# Reworking a two-helix minibinder against a GlcG/HbpS family heme-binding protein

Target, a GlcG/HbpS family heme-binding protein from Bacillales (possibly one domain of it): MLTLEAAKHMAEVGLNKARQMGIRIAISIVDDGGHLLVLNRMERTRIASVEISKNKAWTSISMQQPTANLTQSAQPGGPAFGINTTHEGRLVILAGGIPLKIGDHFVGGVGVSGGSAAQDIEIATAAVQAFESMVAGMSNGANVNARIGSYRY
Starting minibinder, 68 residues: DRERRRELEREIIEKFRMLVGSARYLARVAREVAEDGSPESREKLEDARGAFALFARLFVRAVEEYLQ

Modelled complex:
Amino acid sequence: MLTLEAAKHMAEVGLNKARQMGIRIAISIVDDGGHLLVLNRMERTRIASVEISKNKAWTSISMQQPTANLTQSAQPGGPAFGINTTHEGRLVILAGGIPLKIGDHFVGGVGVSGGSAAQDIEIATAAVQAFESMVAGMSNGANVNARIGSYRY
Amino acid sequence: DRERRRELEREIIEKFRMLVGSARYLARVAREVAEDGSPESREKLEDARGAFALFARLFVRAVEEYLQ
């Protein structure tokens, strides 16, 4: 399960990345139900980025894929054209949303808004990498404990 | 009460397991950097160090909560 503490750490990593890049963003992290865990807005970030970051996080877990994938398929003539008119505009096709996985299980999503598409992806990716490092640590802890006479599951 | 104290003890043990796991992972990544030294391996090391630092804080908080 994605914890608040893990989500807060992810958000801080994303904020640090944005500071290094010299841009202002909003970052949102949702759980596997799409419920908001963390929302951080850097000072002076355009207010629209707040809702957009939440919608990117929600869309990524809801569609079980990066929102950048939807951008391509939702172009005029594409098989998903018009998908962003569903869910009262909550389902967005803007890059910068990435789902979070442990193994084959989707456990949440992160969304970044405020920079270019590439910048938002880069920041969201840094947050995902921080999450992956936490997951790797948990797996190694389970292996240590399994050595004491119980199997990993 | 006794049930609450038992729950806090279980929390300490869980956080300790996470901390040990993160230390093992950090050591593994450190060896990768020593062998490879690539920018990718060094970025991975920084992420592993951040995860370790987080789990250390969570472990300390669990102990502090128990002692209240």

The complexes and the verdicts here were all computed from modelled structures, so read every binding effect as a prediction, not a measurement.

The site is helical. One part lies near the target's N-terminus (Glu5, Ala6, His9, Lys17), and the other runs from Gln129 to Ile148. It mixes small residues (Ala136, Gly137, Gly141), greasy ones (Met134, Met138, Val144) and polar ones (Gln129, Ser133, and asparagines 140, 143 and 145).

In the starting model, the binder's first helix covered the later stretch. Its Arg17 lay against target Asn145, Val20 against Val144, and Tyr25 against Ser133 and Ala136, while Arg24 and Arg28 both hydrogen-bonded at Asn140. The second helix placed Leu54, Phe55 and Leu58 over His9, Met134 and Glu5, with Asp47 and Ala51 near Gln129 and Ser133.

Each candidate below was built on the template, meaning the best design up to that point.

## Phenylalanine 55 to tyrosine

Phenylalanine 55 to tyrosine, on the binder's second helix, was evaluated for its effect on binding to the target, and the predicted call was neutral. Phe55 rested on the target's Met134, and Tyr55 did the same. The aromatic ring was kept, which probably explains why the added hydroxyl mattered so little. The template stayed as it was.

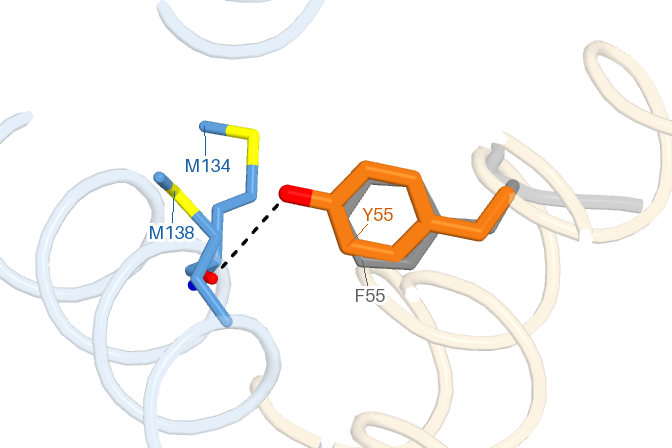
Close-up of phenylalanine 55 to tyrosine, with the old side chain in gray, the new one in orange and target residues Met134 and Met138 in blue. Dashes in these pictures mark polar contacts in a single prediction; a bond that most other predictions lack is treated as absent in the text.

## Glycine 21 to histidine

Swapping in histidine for glycine 21 was predicted to leave the binder a far weaker binder of the target. Gly21, on the first helix, sat close to target Gly137, Asn140 and Gly141 with only light contact. With histidine there, the modelling gave no trustworthy placement of the binder. A likely reason is size: glycine has no side chain, and a ring needs room that this close approach may not offer. The change was dropped.

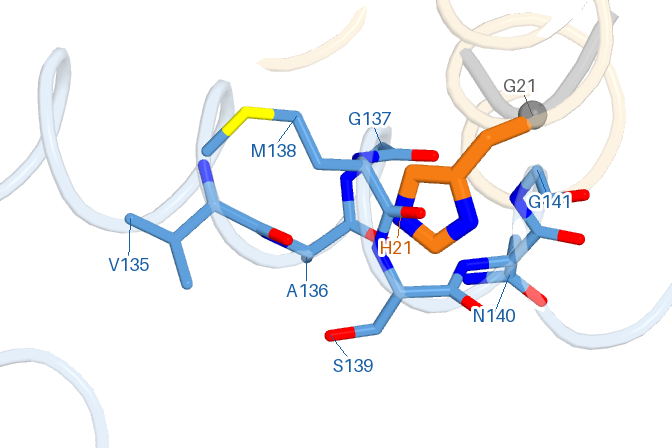
Close-up of glycine 21 to histidine, laid onto the earlier design's pose, with target residues Val135 to Gly141.

## Alanine 48 to asparagine with glycine 50 to glutamine

If the template was edited by alanine 48 to asparagine and glycine 50 to glutamine together, it was predicted to bind the target far less strongly. Both positions are on the second helix, where Ala48 lightly touched target Ser133 and Gly50 lightly touched His9. Neither new side chain had a dependable position in the model. Both changes put larger, polar groups where small residues had been, which may have crowded the helix away from the target. The pair was tested as a unit, so the loss can't be assigned to either one. The template was unchanged.

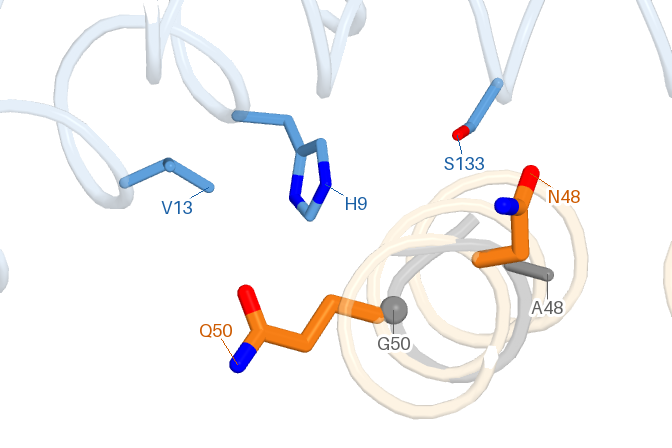
Close-up of alanine 48 to asparagine and glycine 50 to glutamine, laid onto the earlier design's pose, with target residues His9, Val13 and Ser133.

## Arginine 28 to histidine with leucine 58 to phenylalanine

Arginine 28 to histidine, made together with leucine 58 to phenylalanine, was evaluated for its effect on binding to the target, and the predicted call was strongly unfavorable. Arg28 on the first helix had hydrogen-bonded to target Asn140, and Leu58 on the second had lain against Glu5. The model could not place the edited binder reliably, so there are no new contacts to read. Losing the arginine's bond and enlarging residue 58 are both possible causes, and this candidate doesn't separate them. Neither change was kept.

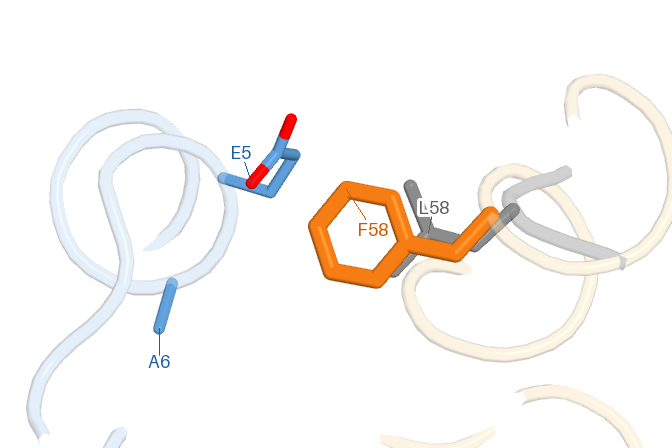
Close-up of leucine 58 to phenylalanine, laid onto the earlier design's pose, with target residues Glu5 and Ala6.

## Tyrosine 25 to glutamine

Swapping in glutamine for tyrosine 25 was predicted to leave the binder a weaker binder of the target. Tyr25, on the first helix, covered target Ser133 and Ala136. Glutamine is polar and has no ring, so it probably could not replace that broad contact, and the binder's placement became uncertain. The template kept its tyrosine.

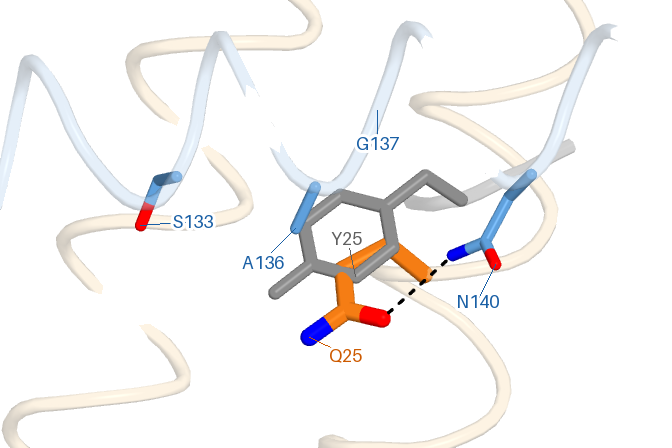
Close-up of tyrosine 25 to glutamine, with target residues Ser133, Ala136, Gly137 and Asn140.

## Tyrosine 25 to tryptophan with arginine 28 to valine

If the template was edited by tyrosine 25 to tryptophan and arginine 28 to valine, it was predicted to bind the target far less strongly. Before the change, Tyr25 covered Ser133 and Ala136, and Arg28 hydrogen-bonded to Asn140. Afterward, no believable docking emerged. Tryptophan is aromatic but bulkier than tyrosine, and valine cannot make arginine's hydrogen bond, so either could have done the damage. Both were discarded.

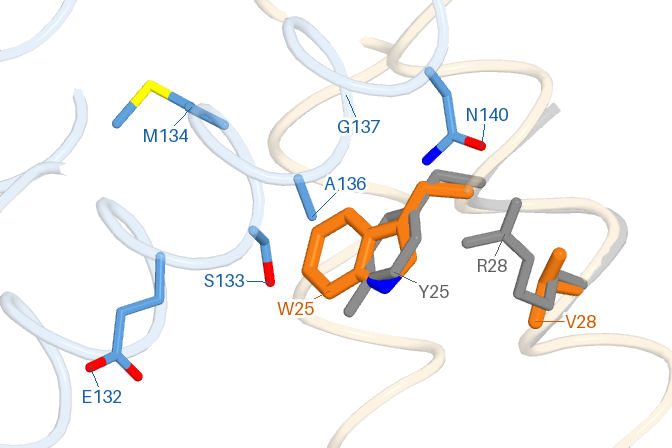
Close-up of tyrosine 25 to tryptophan and arginine 28 to valine, laid onto the earlier design's pose, with target residues Glu132, Ser133, Met134, Ala136, Gly137 and Asn140.

## Tyrosine 25 to serine

Tyrosine 25 to serine was evaluated for its effect on binding to the target, and the predicted call was unfavorable by a wide margin. Serine keeps a hydroxyl but loses the ring that had covered target Ser133 and Ala136, and the complex could no longer be modelled with confidence. The inference is that the ring's surface matters here and a hydroxyl alone is not enough. The template carried on unchanged.

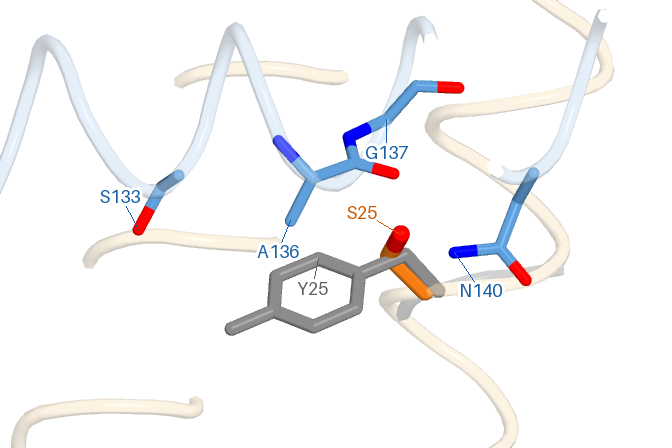
Close-up of tyrosine 25 to serine, laid onto the earlier design's pose, with target residues Ser133, Ala136, Gly137 and Asn140.

## Valine 20 to methionine

Swapping in methionine for valine 20 was predicted to leave the binder a far weaker binder of the target. Val20, on the first helix, nestled against target Val144. Methionine is also greasy, so lost hydrophobicity is an unlikely cause. Its longer side chain may simply not fit, though with no reliable pose that remains a guess. Valine stayed.

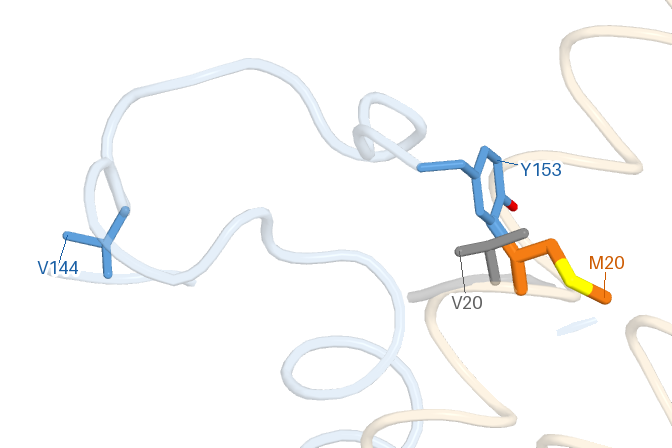
Close-up of valine 20 to methionine, with target residues Val144 and Tyr153.

## Arginine 28 to glutamate

If the template was edited by arginine 28 to glutamate, it was predicted to bind the target more strongly. The contacts don't explain this. Arg28 had hydrogen-bonded to target Asn140, while Glu28 only grazed it, so a visible interaction was lost. The change also reverses the charge, but no new contact shows how that would help. Glutamate 28 was carried forward into the new template.

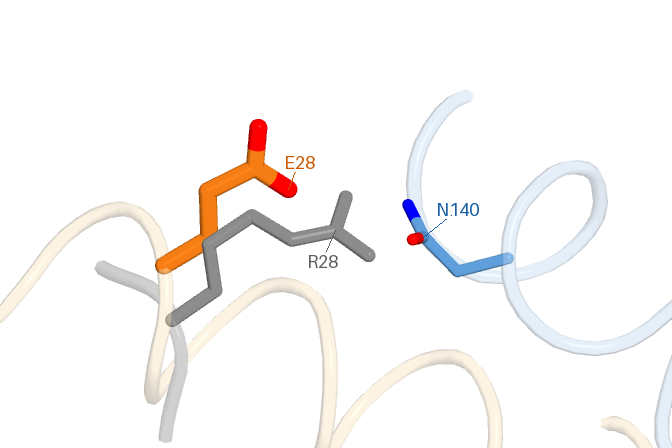
Close-up of arginine 28 to glutamate, with target residue Asn140.

## Arginine 17 to methionine

Arginine 17 to methionine was evaluated for its effect on binding to the target, and the predicted call was strongly unfavorable. In the template, Arg17 on the first helix both hydrogen-bonded to target Asn145 and lay against it. Methionine has similar reach but cannot make that bond, which probably matters beside a polar asparagine. The edited binder had no settled pose, and the arginine was retained.

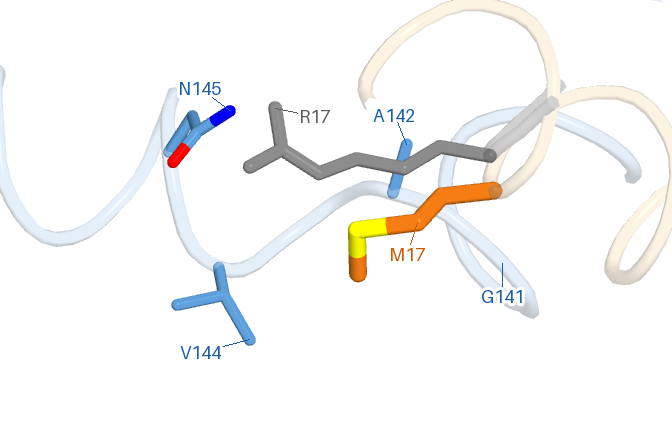
Close-up of arginine 17 to methionine, with target residues Gly141, Ala142, Val144 and Asn145.

## Tyrosine 25 to arginine

Swapping in arginine for tyrosine 25 was predicted to leave the binder a far weaker binder of the target. Arginine is long enough to cover some surface, but it is charged and has no aromatic ring, which is probably a poor exchange against Ser133 and Ala136. The model again failed to seat the binder convincingly. Tyrosine 25 remained in the template.

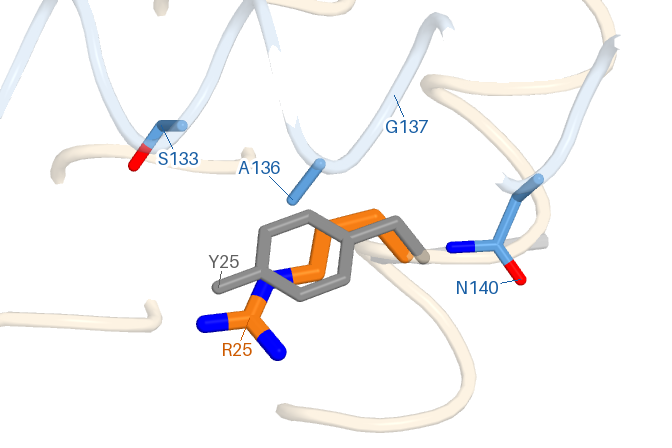
Close-up of tyrosine 25 to arginine, laid onto the earlier design's pose, with target residues Ser133, Ala136, Gly137 and Asn140.

## Glycine 50 to tryptophan

If the template was edited by glycine 50 to tryptophan, it was predicted to bind the target far less strongly. Gly50 made only light contact with target His9. Tryptophan is the largest side chain available, and bulk is the natural suspect where there had been none, although the pose was too uncertain to show a clash. The glycine was kept.

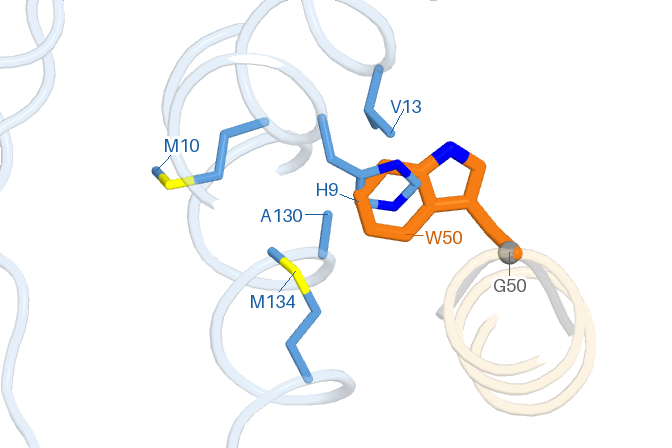
Close-up of glycine 50 to tryptophan, laid onto the earlier design's pose, with target residues His9, Met10, Val13, Ala130 and Met134.

## Methionine 18 to phenylalanine with leucine 54 to phenylalanine

Methionine 18 to phenylalanine, paired with leucine 54 to phenylalanine, was evaluated for its effect on binding to the target, and the predicted call was favorable. On the first helix, residue 18 rested on target Met138 both before and after. On the second, Leu54 had touched only His9 in the template, whereas Phe54 reached Glu5, Ala6, His9 and Met134. That wider greasy contact is a plausible source of the gain, but the two changes were not tested apart. Both were carried into the new template.

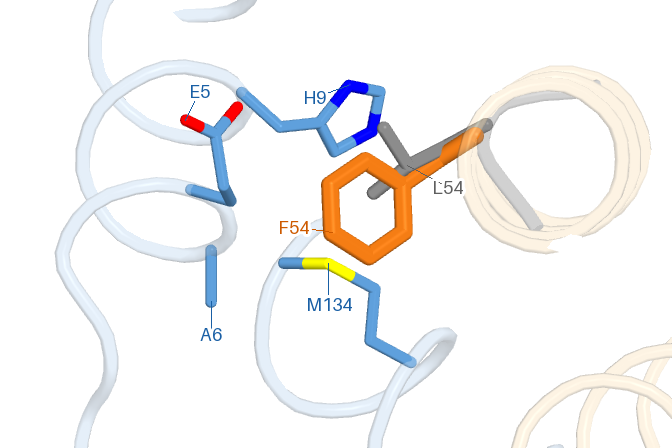
Close-up of leucine 54 to phenylalanine, with target residues Glu5, Ala6, His9 and Met134.

## Phenylalanine 18 to alanine

Swapping in alanine for the newly adopted phenylalanine 18 was predicted to leave the binder a weaker binder of the target. Phe18 had lain against target Met138, while Ala18 only brushed Gly137. Alanine is probably too small to fill the space. This shows that a large side chain is preferred over alanine, not that phenylalanine beats the original methionine. Phenylalanine 18 stayed.

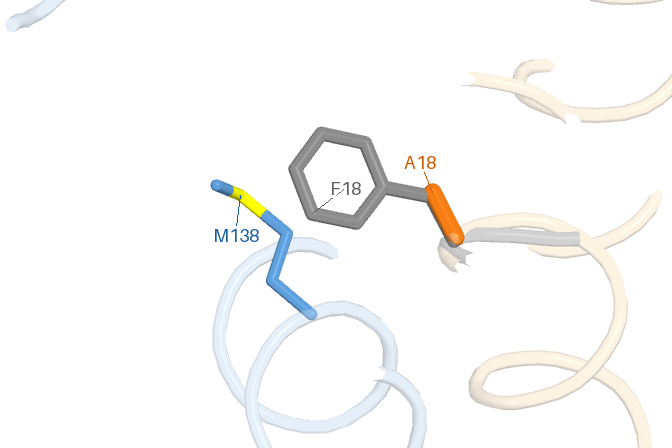
Close-up of phenylalanine 18 to alanine, with target residue Met138.

## Glutamate 43 to lysine with leucine 58 to phenylalanine

If the template was edited by glutamate 43 to lysine and leucine 58 to phenylalanine, it was predicted to bind the target far less strongly. Glu43, on the second helix, had formed a salt bridge with the target's Lys17. Lys43 shares that residue's positive charge and hydrogen-bonded to Gln129 instead. Residue 58 lay against Glu5 in both versions. The lost salt bridge is the clearest difference, but the pairing leaves the share of each change open. Neither was adopted.

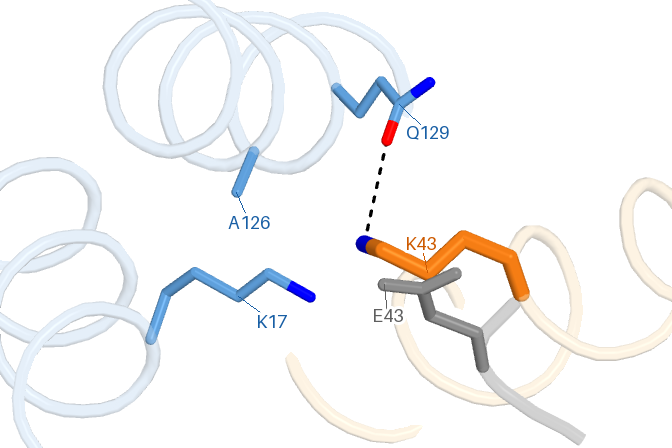
Close-up of glutamate 43 to lysine, with target residues Lys17, Ala126 and Gln129.

## Arginine 61 to lysine

Arginine 61 to lysine was evaluated for its effect on binding to the target, and the predicted call was neutral. Arg61, on the second helix, made a salt bridge with target Glu5, and Lys61 scarcely touched it. The positive charge was preserved, which may be why the looser contact cost so little. The template kept its arginine.

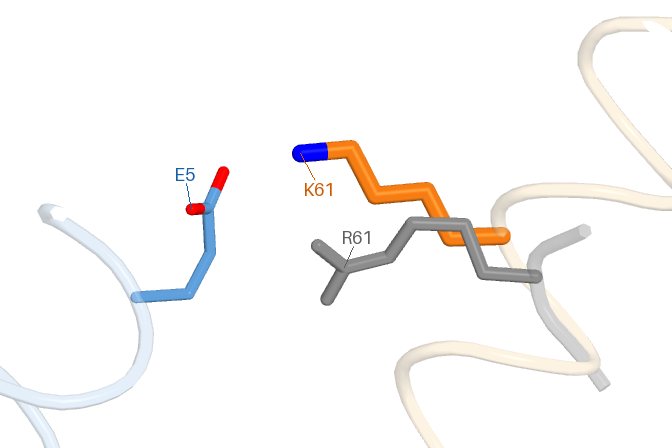
Close-up of arginine 61 to lysine, with target residue Glu5.

## Aspartate 47 to serine

Swapping in serine for aspartate 47 was predicted to leave the binder a stronger binder of the target. Asp47, on the second helix, had made only light contact with Gln129, Ala130 and Ser133. Ser47's side chain hydrogen-bonded to the backbone of Gln129, and the residue also bonded to Ser133. A small, neutral, polar group seems to suit this polar patch better than a charged one. Serine 47 joined the template.

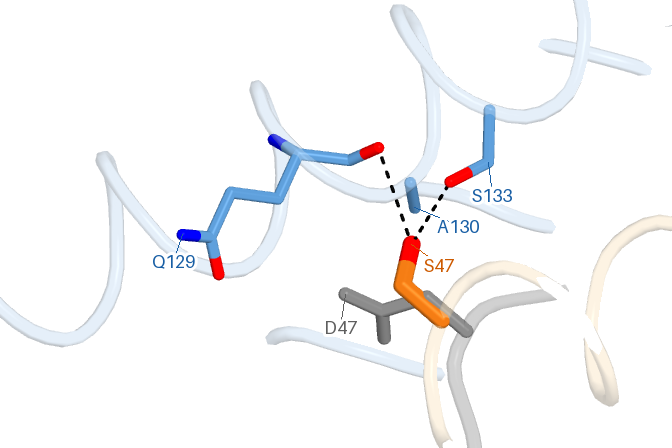
Close-up of aspartate 47 to serine, with target residues Gln129, Ala130 and Ser133.

## Arginine 24 to lysine with glutamate 35 to alanine

If the template was edited by arginine 24 to lysine and glutamate 35 to alanine, it was predicted to bind the target about as strongly. Arg24's side chain had hydrogen-bonded to the backbone of target Asn140, and Lys24 only skimmed that residue. Residue 35 had no steady target contact in either version. Elsewhere, the backbone of binder Gly21 gained a hydrogen bond to Asn140, while Arg17 lost its packing against Asn145. These gains and losses may roughly cancel. Neither change was taken up.

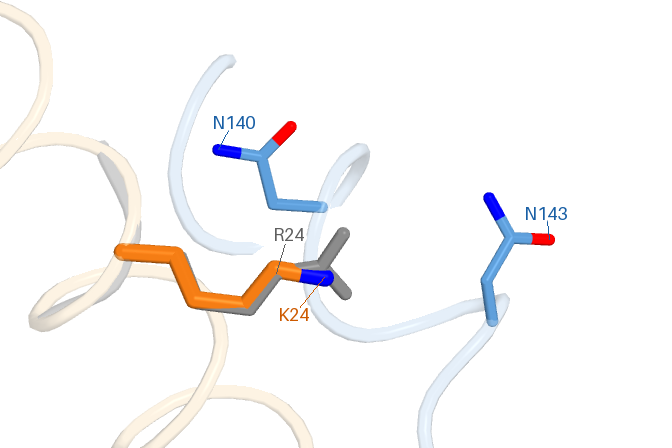
Close-up of arginine 24 to lysine, with target residues Asn140 and Asn143.

## The best design

The overall best was the template holding phenylalanine 18, glutamate 28, serine 47 and phenylalanine 54. It was predicted to bind far better than the starting design, with a confidently modelled interface.

Final minibinder: DRERRRELEREIIEKFRFLVGSARYLAEVAREVAEDGSPESREKLESARGAFAFFARLFVRAVEEYLQ

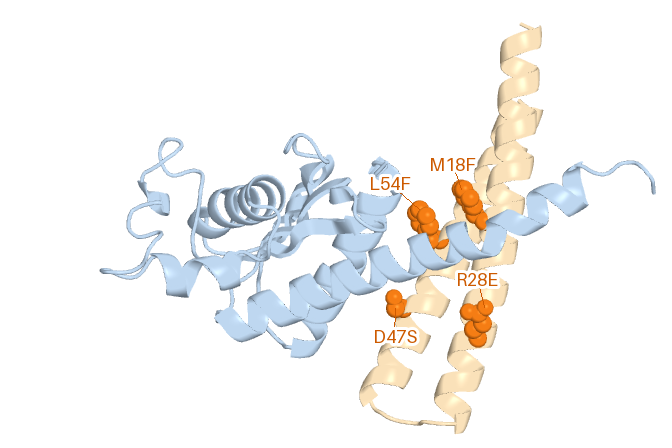
The whole final complex, with the target in pale blue, the binder in pale orange and the side chains that differ from the start as orange spheres.

## What this target wants from a binder

On the first helix, the predictions favor tyrosine at 25, over target Ser133 and Ala136. Glutamine, serine and arginine all fared worse there, and tryptophan was tried only alongside another change. They favor arginine at 17 for Asn145, and a compact valine at 20 against Val144. Position 18 wants a large greasy side chain over Met138, not alanine. Position 28 favored glutamate over arginine for reasons the contacts don't reveal.

On the second helix, they favor a small polar serine at 47, near Gln129 and Ser133, and an aromatic residue at 55 on Met134. Phenylalanine at 54 looks useful for its reach across Glu5, Ala6, His9 and Met134, though it arrived with another change. Positive charge at 61 suits Glu5, with arginine and lysine predicted about equal.

The predictions advise against bulk at glycine 21 and glycine 50, and probably at alanine 48, which was enlarged only in a pair. Leucine is the safer choice at 58, since both candidates with phenylalanine there did badly, but each carried a second change. Reversing the charge at glutamate 43, opposite Lys17, carries the same caveat and also looks unwise.